# Reshaping a nanobody's interface with a bacterial DUF4399 protein

The starting design is a nanobody that lies against its target, a bacterial DUF4399 domain-containing protein, mainly through CDR3 and the neighboring framework. All structures and changes in binding described here come from computational modeling, not from measurement.

Target sequence: MTILIKTLAAAAAATLFATGSLAQSAREIRGPSPYVAIENEPAPKLIVDDPLPQGLEIGVYWAQYRVENLRIVPVFGKGAVSASPRIGHLHVIVDDLPWWWADASDNNTVDIANFPPGEHKVKIRLVDANHNAFPGQEVTHTFTIPDNVTPQHH

Starting nanobody: QVQLVESGGGMVQPGGSLRLSCAASGFTLDTPYESWVRRAPGKGPEWVSVIQRNDGETSYADSVEGRFTISRDNAKNTLYLQMNSLKPEDTALYYCARMYRDFLFHNKMYWGQGTQVTVSS

Here is the predicted structure of the unmutated complex.
Amino acid sequence: MTILIKTLAAAAAATLFATGSLAQSAREIRGPSPYVAIENEPAPKLIVDDPLPQGLEIGVYWAQYRVENLRIVPVFGKGAVSASPRIGHLHVIVDDLPWWWADASDNNTVDIANFPPGEHKVKIRLVDANHNAFPGQEVTHTFTIPDNVTPQHH
Amino acid sequence: QVQLVESGGGMVQPGGSLRLSCAASGFTLDTPYESWVRRAPGKGPEWVSVIQRNDGETSYADSVEGRFTISRDNAKNTLYLQMNSLKPEDTALYYCARMYRDFLFHNKMYWGQGTQVTVSS
């Protein structure tokens, strides 16, 4: 069943563009444009690992993440909410401050250096291109930075 | 190369006032917020106040609401904390902090060495 779906897509691509070029088109190689709206995409999911202990020992919050059913790209705005495959980014909130950062890097890691000693909180939230949160797609970590960590500037 | 330098601390009697300053240098990229943090003897860090750079919206910890006022002078790149009706429990090392995010999406906390505030009973 899955093989038949892939075969049909490849055949359709091959029949549409039998013209003129020495190089195969992006569509022929990569398949259909990811920005074509697709109905019924599965719900997005955010997974964030616990921060690395060795980072915390030097004042760094360092957590790997992955996302399912959403592409992290730096494209924003109400008009981009319907893009397919679905796009969005992360919001990062530190210490319950009343605002957030966008992280559209897709680096698979959230890293925040130079935390002062003491207890801290990092919340990571998955959002659509217009900054609206997906229900339930939020991870919060509470951690402690050791007292022997001092502010470092290069 | 970013530096944050706090000043304006000192010793004051209960009920007194102080104005703290935080001068920033070496930084050219916009940060979304600036904050004051304090560390009392034997305690961990406590966020005191936050100001958003874009709209000037402010937020305060419950323990200081109504007594402290955060403000900013954009021309001098200086953050202020006006502290009124000071209490002995306000005794702490006060420092300013901000989180900076570079164009490579690296996040880093910047905080100074602090200025001591002592409210003697």

Numbering runs sequentially along each chain and follows no antibody scheme. In CDR3, the binder's N107 and M109 pair backbone to backbone with target A113, while its M99 and R101 rest on target W101. Binder Y33, W47 and V50 cover target L97 to W99, and binder W111 lies against target F115 to P117.

## CDR3 along the target's strands

Round 1 combines H106Y and N107M. Binder H106 only grazes target D111, while binder N107, besides its backbone pairing, hydrogen-bonds to target W101 and touches target I112. For predicted binding, the pair is inconsequential, and the starting design remains the current lead. The tyrosine stays as peripheral as the histidine. The methionine gives up the asparagine's contacts and leans on target W101, perhaps an even trade of polar bonds for nonpolar contact.

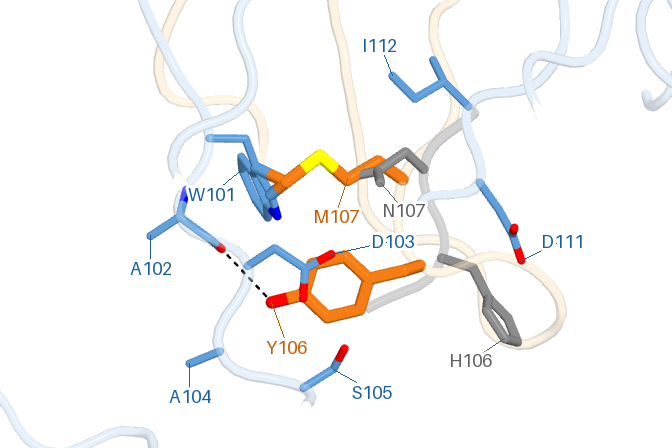
H106Y and N107M near target W101, D111 and I112, with old side chains gray, new ones orange and target residues blue. Throughout, dashed lines are the polar contacts of just the one model drawn; the discussion ignores those that don't recur across predictions.

Round 2 makes R101Q and K108I. The arginine forms a salt bridge with target D103, and the lysine lies against target A113 and N114. Modeling suggests that the binder gains a great deal of affinity, and both replacements enter the current lead. The glutamine keeps contact with target W101 and hydrogen-bonds to the backbone of target A102, while the isoleucine makes little contact. Binder F105 spreads onto target D103 and A104, and binder W47 bonds to the backbone of target D96. Removing the arginine may give the phenylalanine room, though neither replacement can be credited alone.

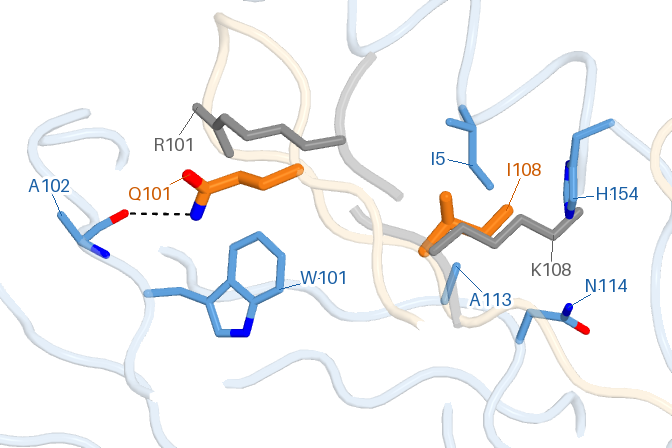
R101Q and K108I near target W101, A102, A113 and N114, with the old binder laid onto the new pose.

Round 3 tries M99I, where the methionine reaches target V94 and W101. With this replacement, predicted binding weakens sharply, so methionine stays. The isoleucine touches only target W101, the pose shifts, and binder P32 and Q101 come off that tryptophan. A shorter, branched side chain probably cannot span the same space.

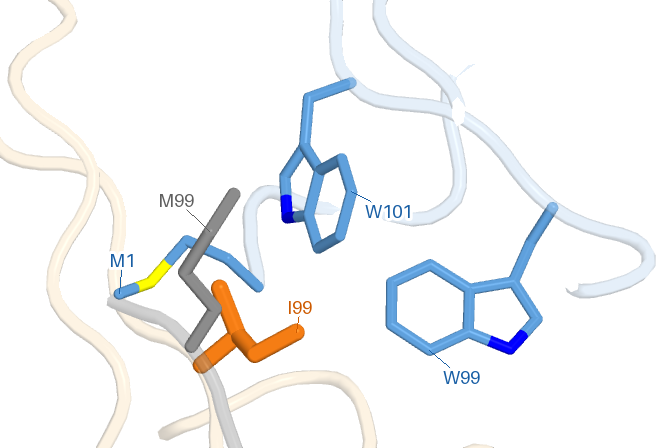
M99I near target W99 and W101, with the old binder laid onto the new pose.

## The middle of CDR3

Round 4 introduces L104G at a leucine that just brushes target S105 and N107. For binding to the target, this is predicted to be very harmful, and it is dropped. The glycine has no stable contact, and binder W47 loses its bond to target D96. The contacts hardly explain so large an effect; glycine may make the loop too flexible.

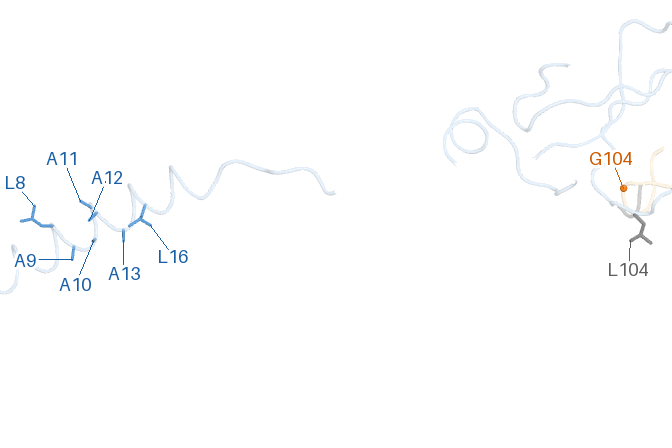
L104G with target L8 to A13 and L16.

Round 5 tests F105L, at a ring lying across target A102 to S105. Modeling suggests that the binder loses much of its affinity, so the current lead stands. No reliable pose emerges from which to read new contacts. The broad, flat ring may cover this stretch better than leucine can.

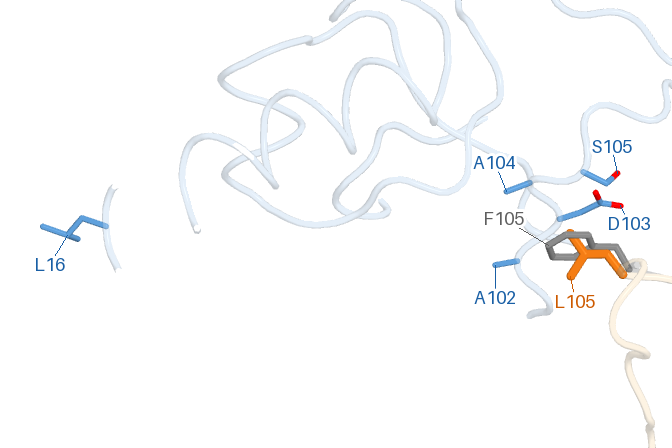
F105L beside target A102 to S105.

Round 6 applies L104V to the leucine that skims target S105 and N107. With valine, computed binding weakens, and leucine is retained. The same faint contacts persist, although binder H106 loses a hydrogen bond to target D111. Since valine costs less than glycine, side-chain bulk here may support the loop's shape.

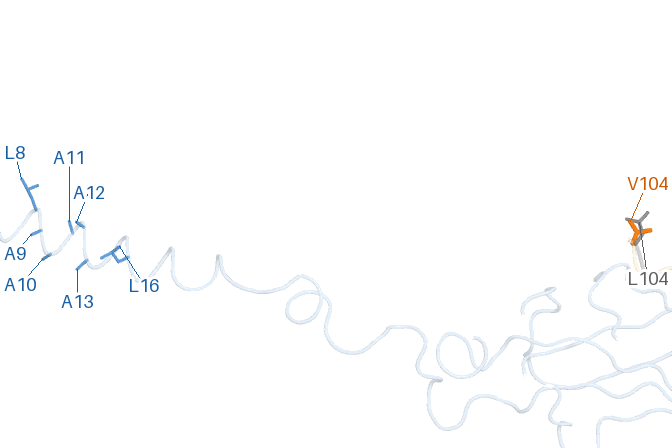
L104V with target L8 to A13 and L16.

Round 7 makes N107I. In the current lead, this asparagine touches target I112, pairs through its backbone with target D111 and A113, and also hydrogen-bonds through its side chain to the backbone of target D111. The replacement is beneficial for predicted binding and is carried forward. Isoleucine preserves the backbone pairing and nestles among target V92, W101 and I112. The pose shifts, bringing binder W47 onto target D95. This hydrophobic patch probably suits a branched residue that favors strand geometry, whereas the earlier methionine reaches the tryptophan without keeping the pairing.

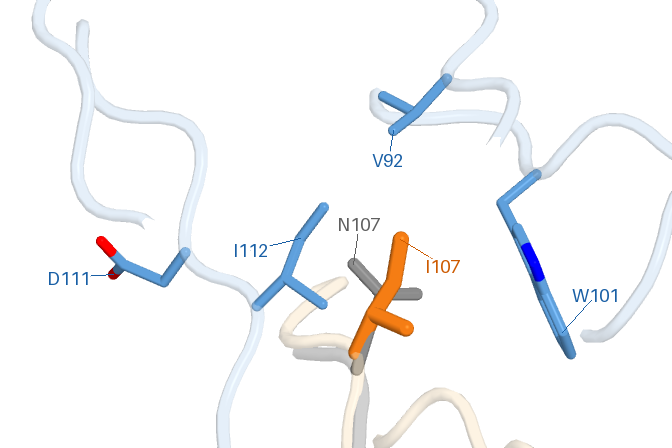
N107I among target V92, W101, D111 and I112.

## Around the target's tryptophans

Round 8 brings Y33R to CDR1, where the tyrosine rests on target W99. Modeling suggests that the binder retains its affinity, and the current lead is unchanged. The arginine touches target W99 and W101 and bonds to the backbone of target W100. The cost of partly burying a charge may cancel the added contacts.

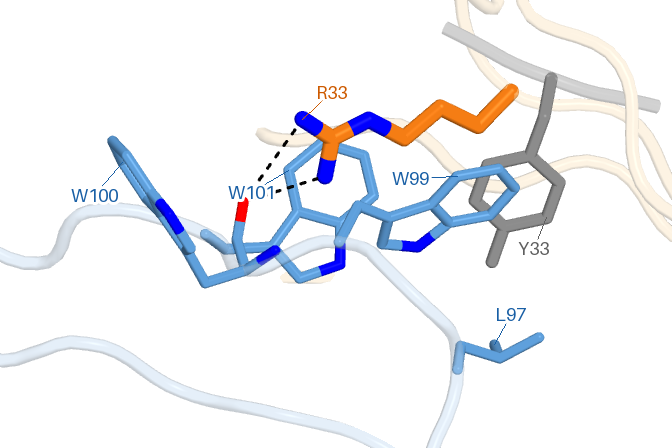
Y33R near target L97, W99, W100 and W101.

Round 9 joins S59K with Q101D. The CDR2 serine has no lasting contact, while the glutamine engages target W101 and the backbone of target A102. With these replacements, predicted binding falls steeply, and neither is kept. The lysine reaches target P98, but the bond to target A102 disappears and binder W47 leaves target D95. Aspartate cannot donate a hydrogen bond as glutamine does and may be repelled by target D103, though the lysine could share the blame.

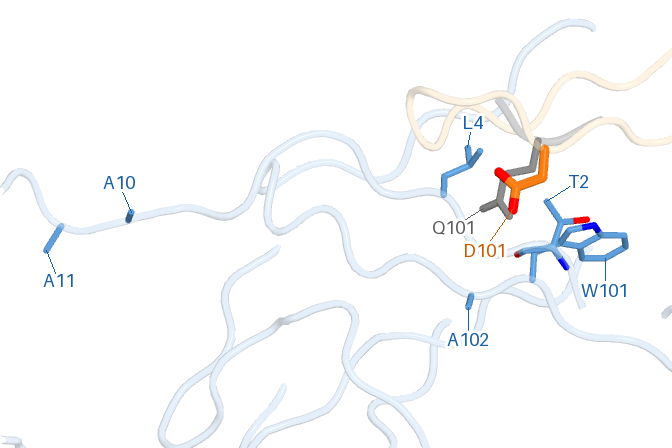
Q101D beside target W101 and A102.

Round 10 pairs H106Y with I107H. Binder H106 sits against target D111, and binder I107 against target V92, W101 and I112. For modeled binding, the combination is severely harmful and is set aside. No dependable pose is found. Because H106Y appears tolerated in round 1, a polar histidine in the hydrophobic patch is the likelier cause.

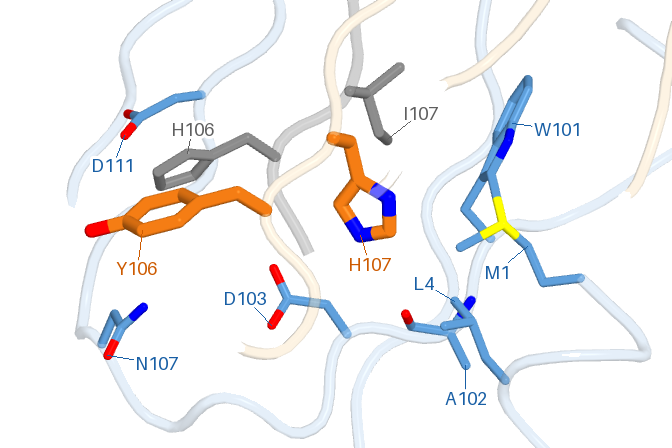
H106Y and I107H near target W101 and D111.

Round 11 makes Q52F and S59L, at CDR2 positions with no consistent hold on the target. Modeling suggests that affinity stays about level, so neither is adopted. The phenylalanine meets target W99 and the leucine meets target P98. These contacts may be too peripheral to add much.

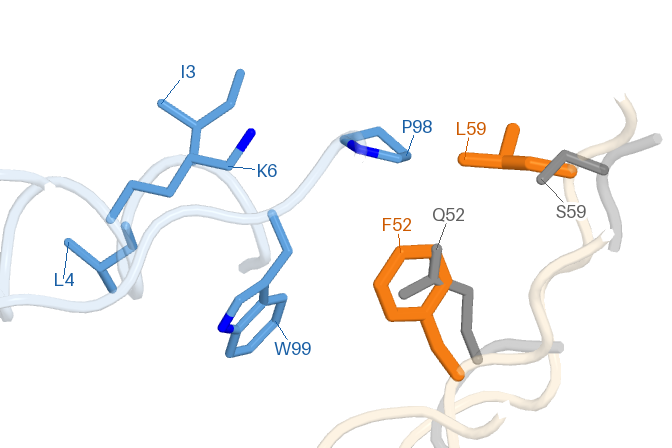
Q52F and S59L beside target P98 and W99.

## CDR3 and the CDR2 rim

Round 12 combines S59T, at the uninvolved serine, with F105L, at the ring covering target A102 to S105. With both, predicted binding weakens, and the current lead stays. The threonine scarcely reaches target P98, and the leucine holds target D103 to S105 but misses target A102. Together with round 5, this suggests that the ring's coverage matters.

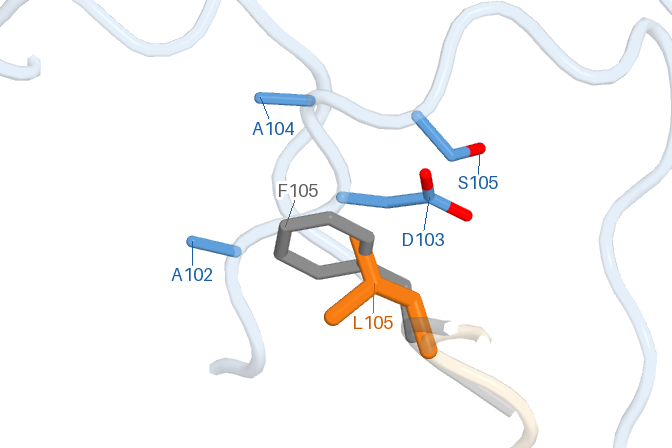
F105L against target A102, D103, A104 and S105.

Round 13 tries F105I and H106P, replacing that same ring and the histidine on target D111. The pair is predicted to be highly damaging to binding and is discarded. The model cannot place the binder with confidence. Losing the ring, constraining the backbone with proline, or both could be responsible.

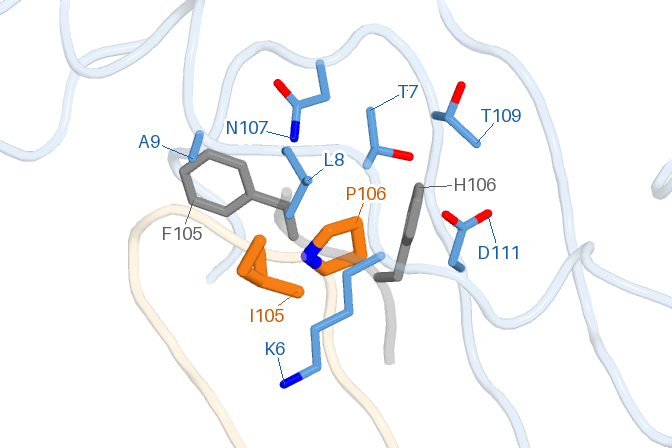
F105I and H106P near target N107, T109 and D111.

Round 14 couples S59M with M99F. The serine makes no regular contact, while binder M99 touches target V94 and W101. Modeling suggests that the binder loses affinity, so neither replacement is kept. The new methionine meets target P98, and the phenylalanine adds target L97 and W99 to the old contacts, but binder R39 loses target P117. The rigid ring may crowd the interface, though its effect is not isolated.

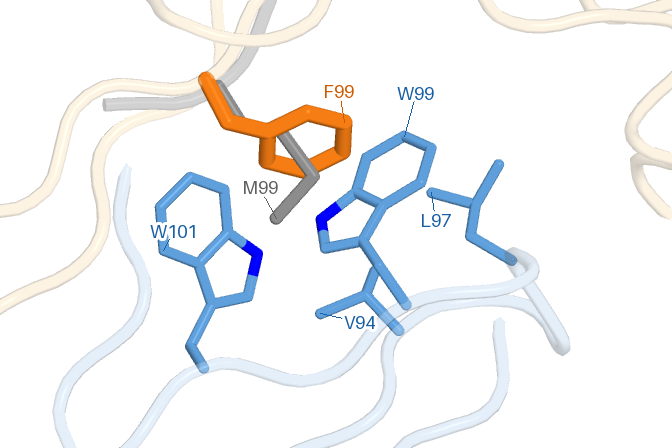
M99F among target V94, L97, W99 and W101.

Round 15 makes M109P. This methionine lies on target F115 and P116, and its backbone hydrogen-bonds to target A113 and N114. With proline, expected binding weakens greatly, and methionine stays. No trustworthy pose results. Proline lacks a backbone amide hydrogen and fits poorly within strands, so it probably disrupts the pairing.

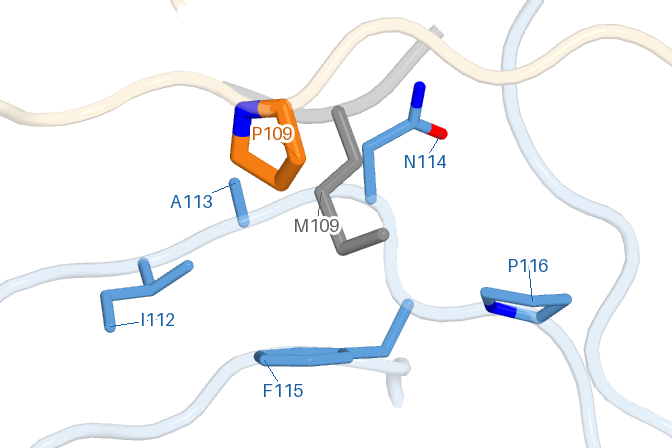
M109P beside target I112 to P116.

## The whole interface

The best design carries R101Q, N107I and K108I. It is predicted to bind far better than the start, and its interface is modeled with confidence.

Final nanobody: QVQLVESGGGMVQPGGSLRLSCAASGFTLDTPYESWVRRAPGKGPEWVSVIQRNDGETSYADSVEGRFTISRDNAKNTLYLQMNSLKPEDTALYYCARMYQDFLFHIIMYWGQGTQVTVSS

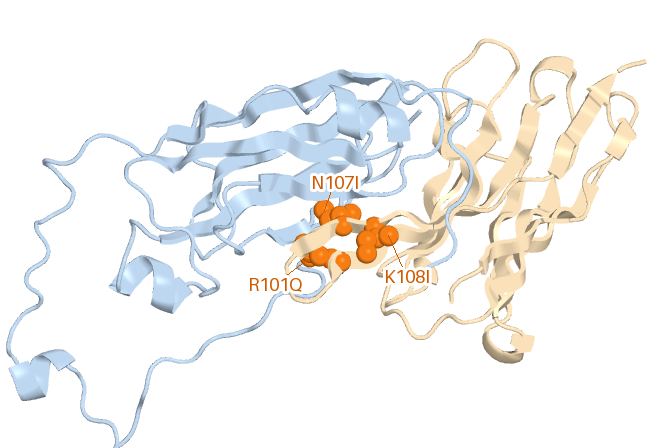
The final complex, with the target pale blue, the binder pale orange and side chains that differ from the start as orange spheres.

The predictions favor a CDR3 whose backbone at positions 107 and 109 pairs with target D111 and A113, with nonpolar side chains gathered around target W101. On the binder, that means isoleucine at 107 and a flexible methionine at 99, alongside phenylalanine at 105 over target A102 to S105 and leucine at 104. Neutral glutamine at 101 is favored in company with isoleucine at 108. Binder W47 and W111 provide flanking contacts, though neither is tested by replacement.

The predictions disfavor shrinking binder positions 104 or 105, isoleucine at 99 and proline at 109. On evidence from paired replacements only, they also disfavor phenylalanine at 99, aspartate at 101 and histidine at 107. Extra CDR1 or CDR2 contacts around target P98 and W99 bring no predicted gain.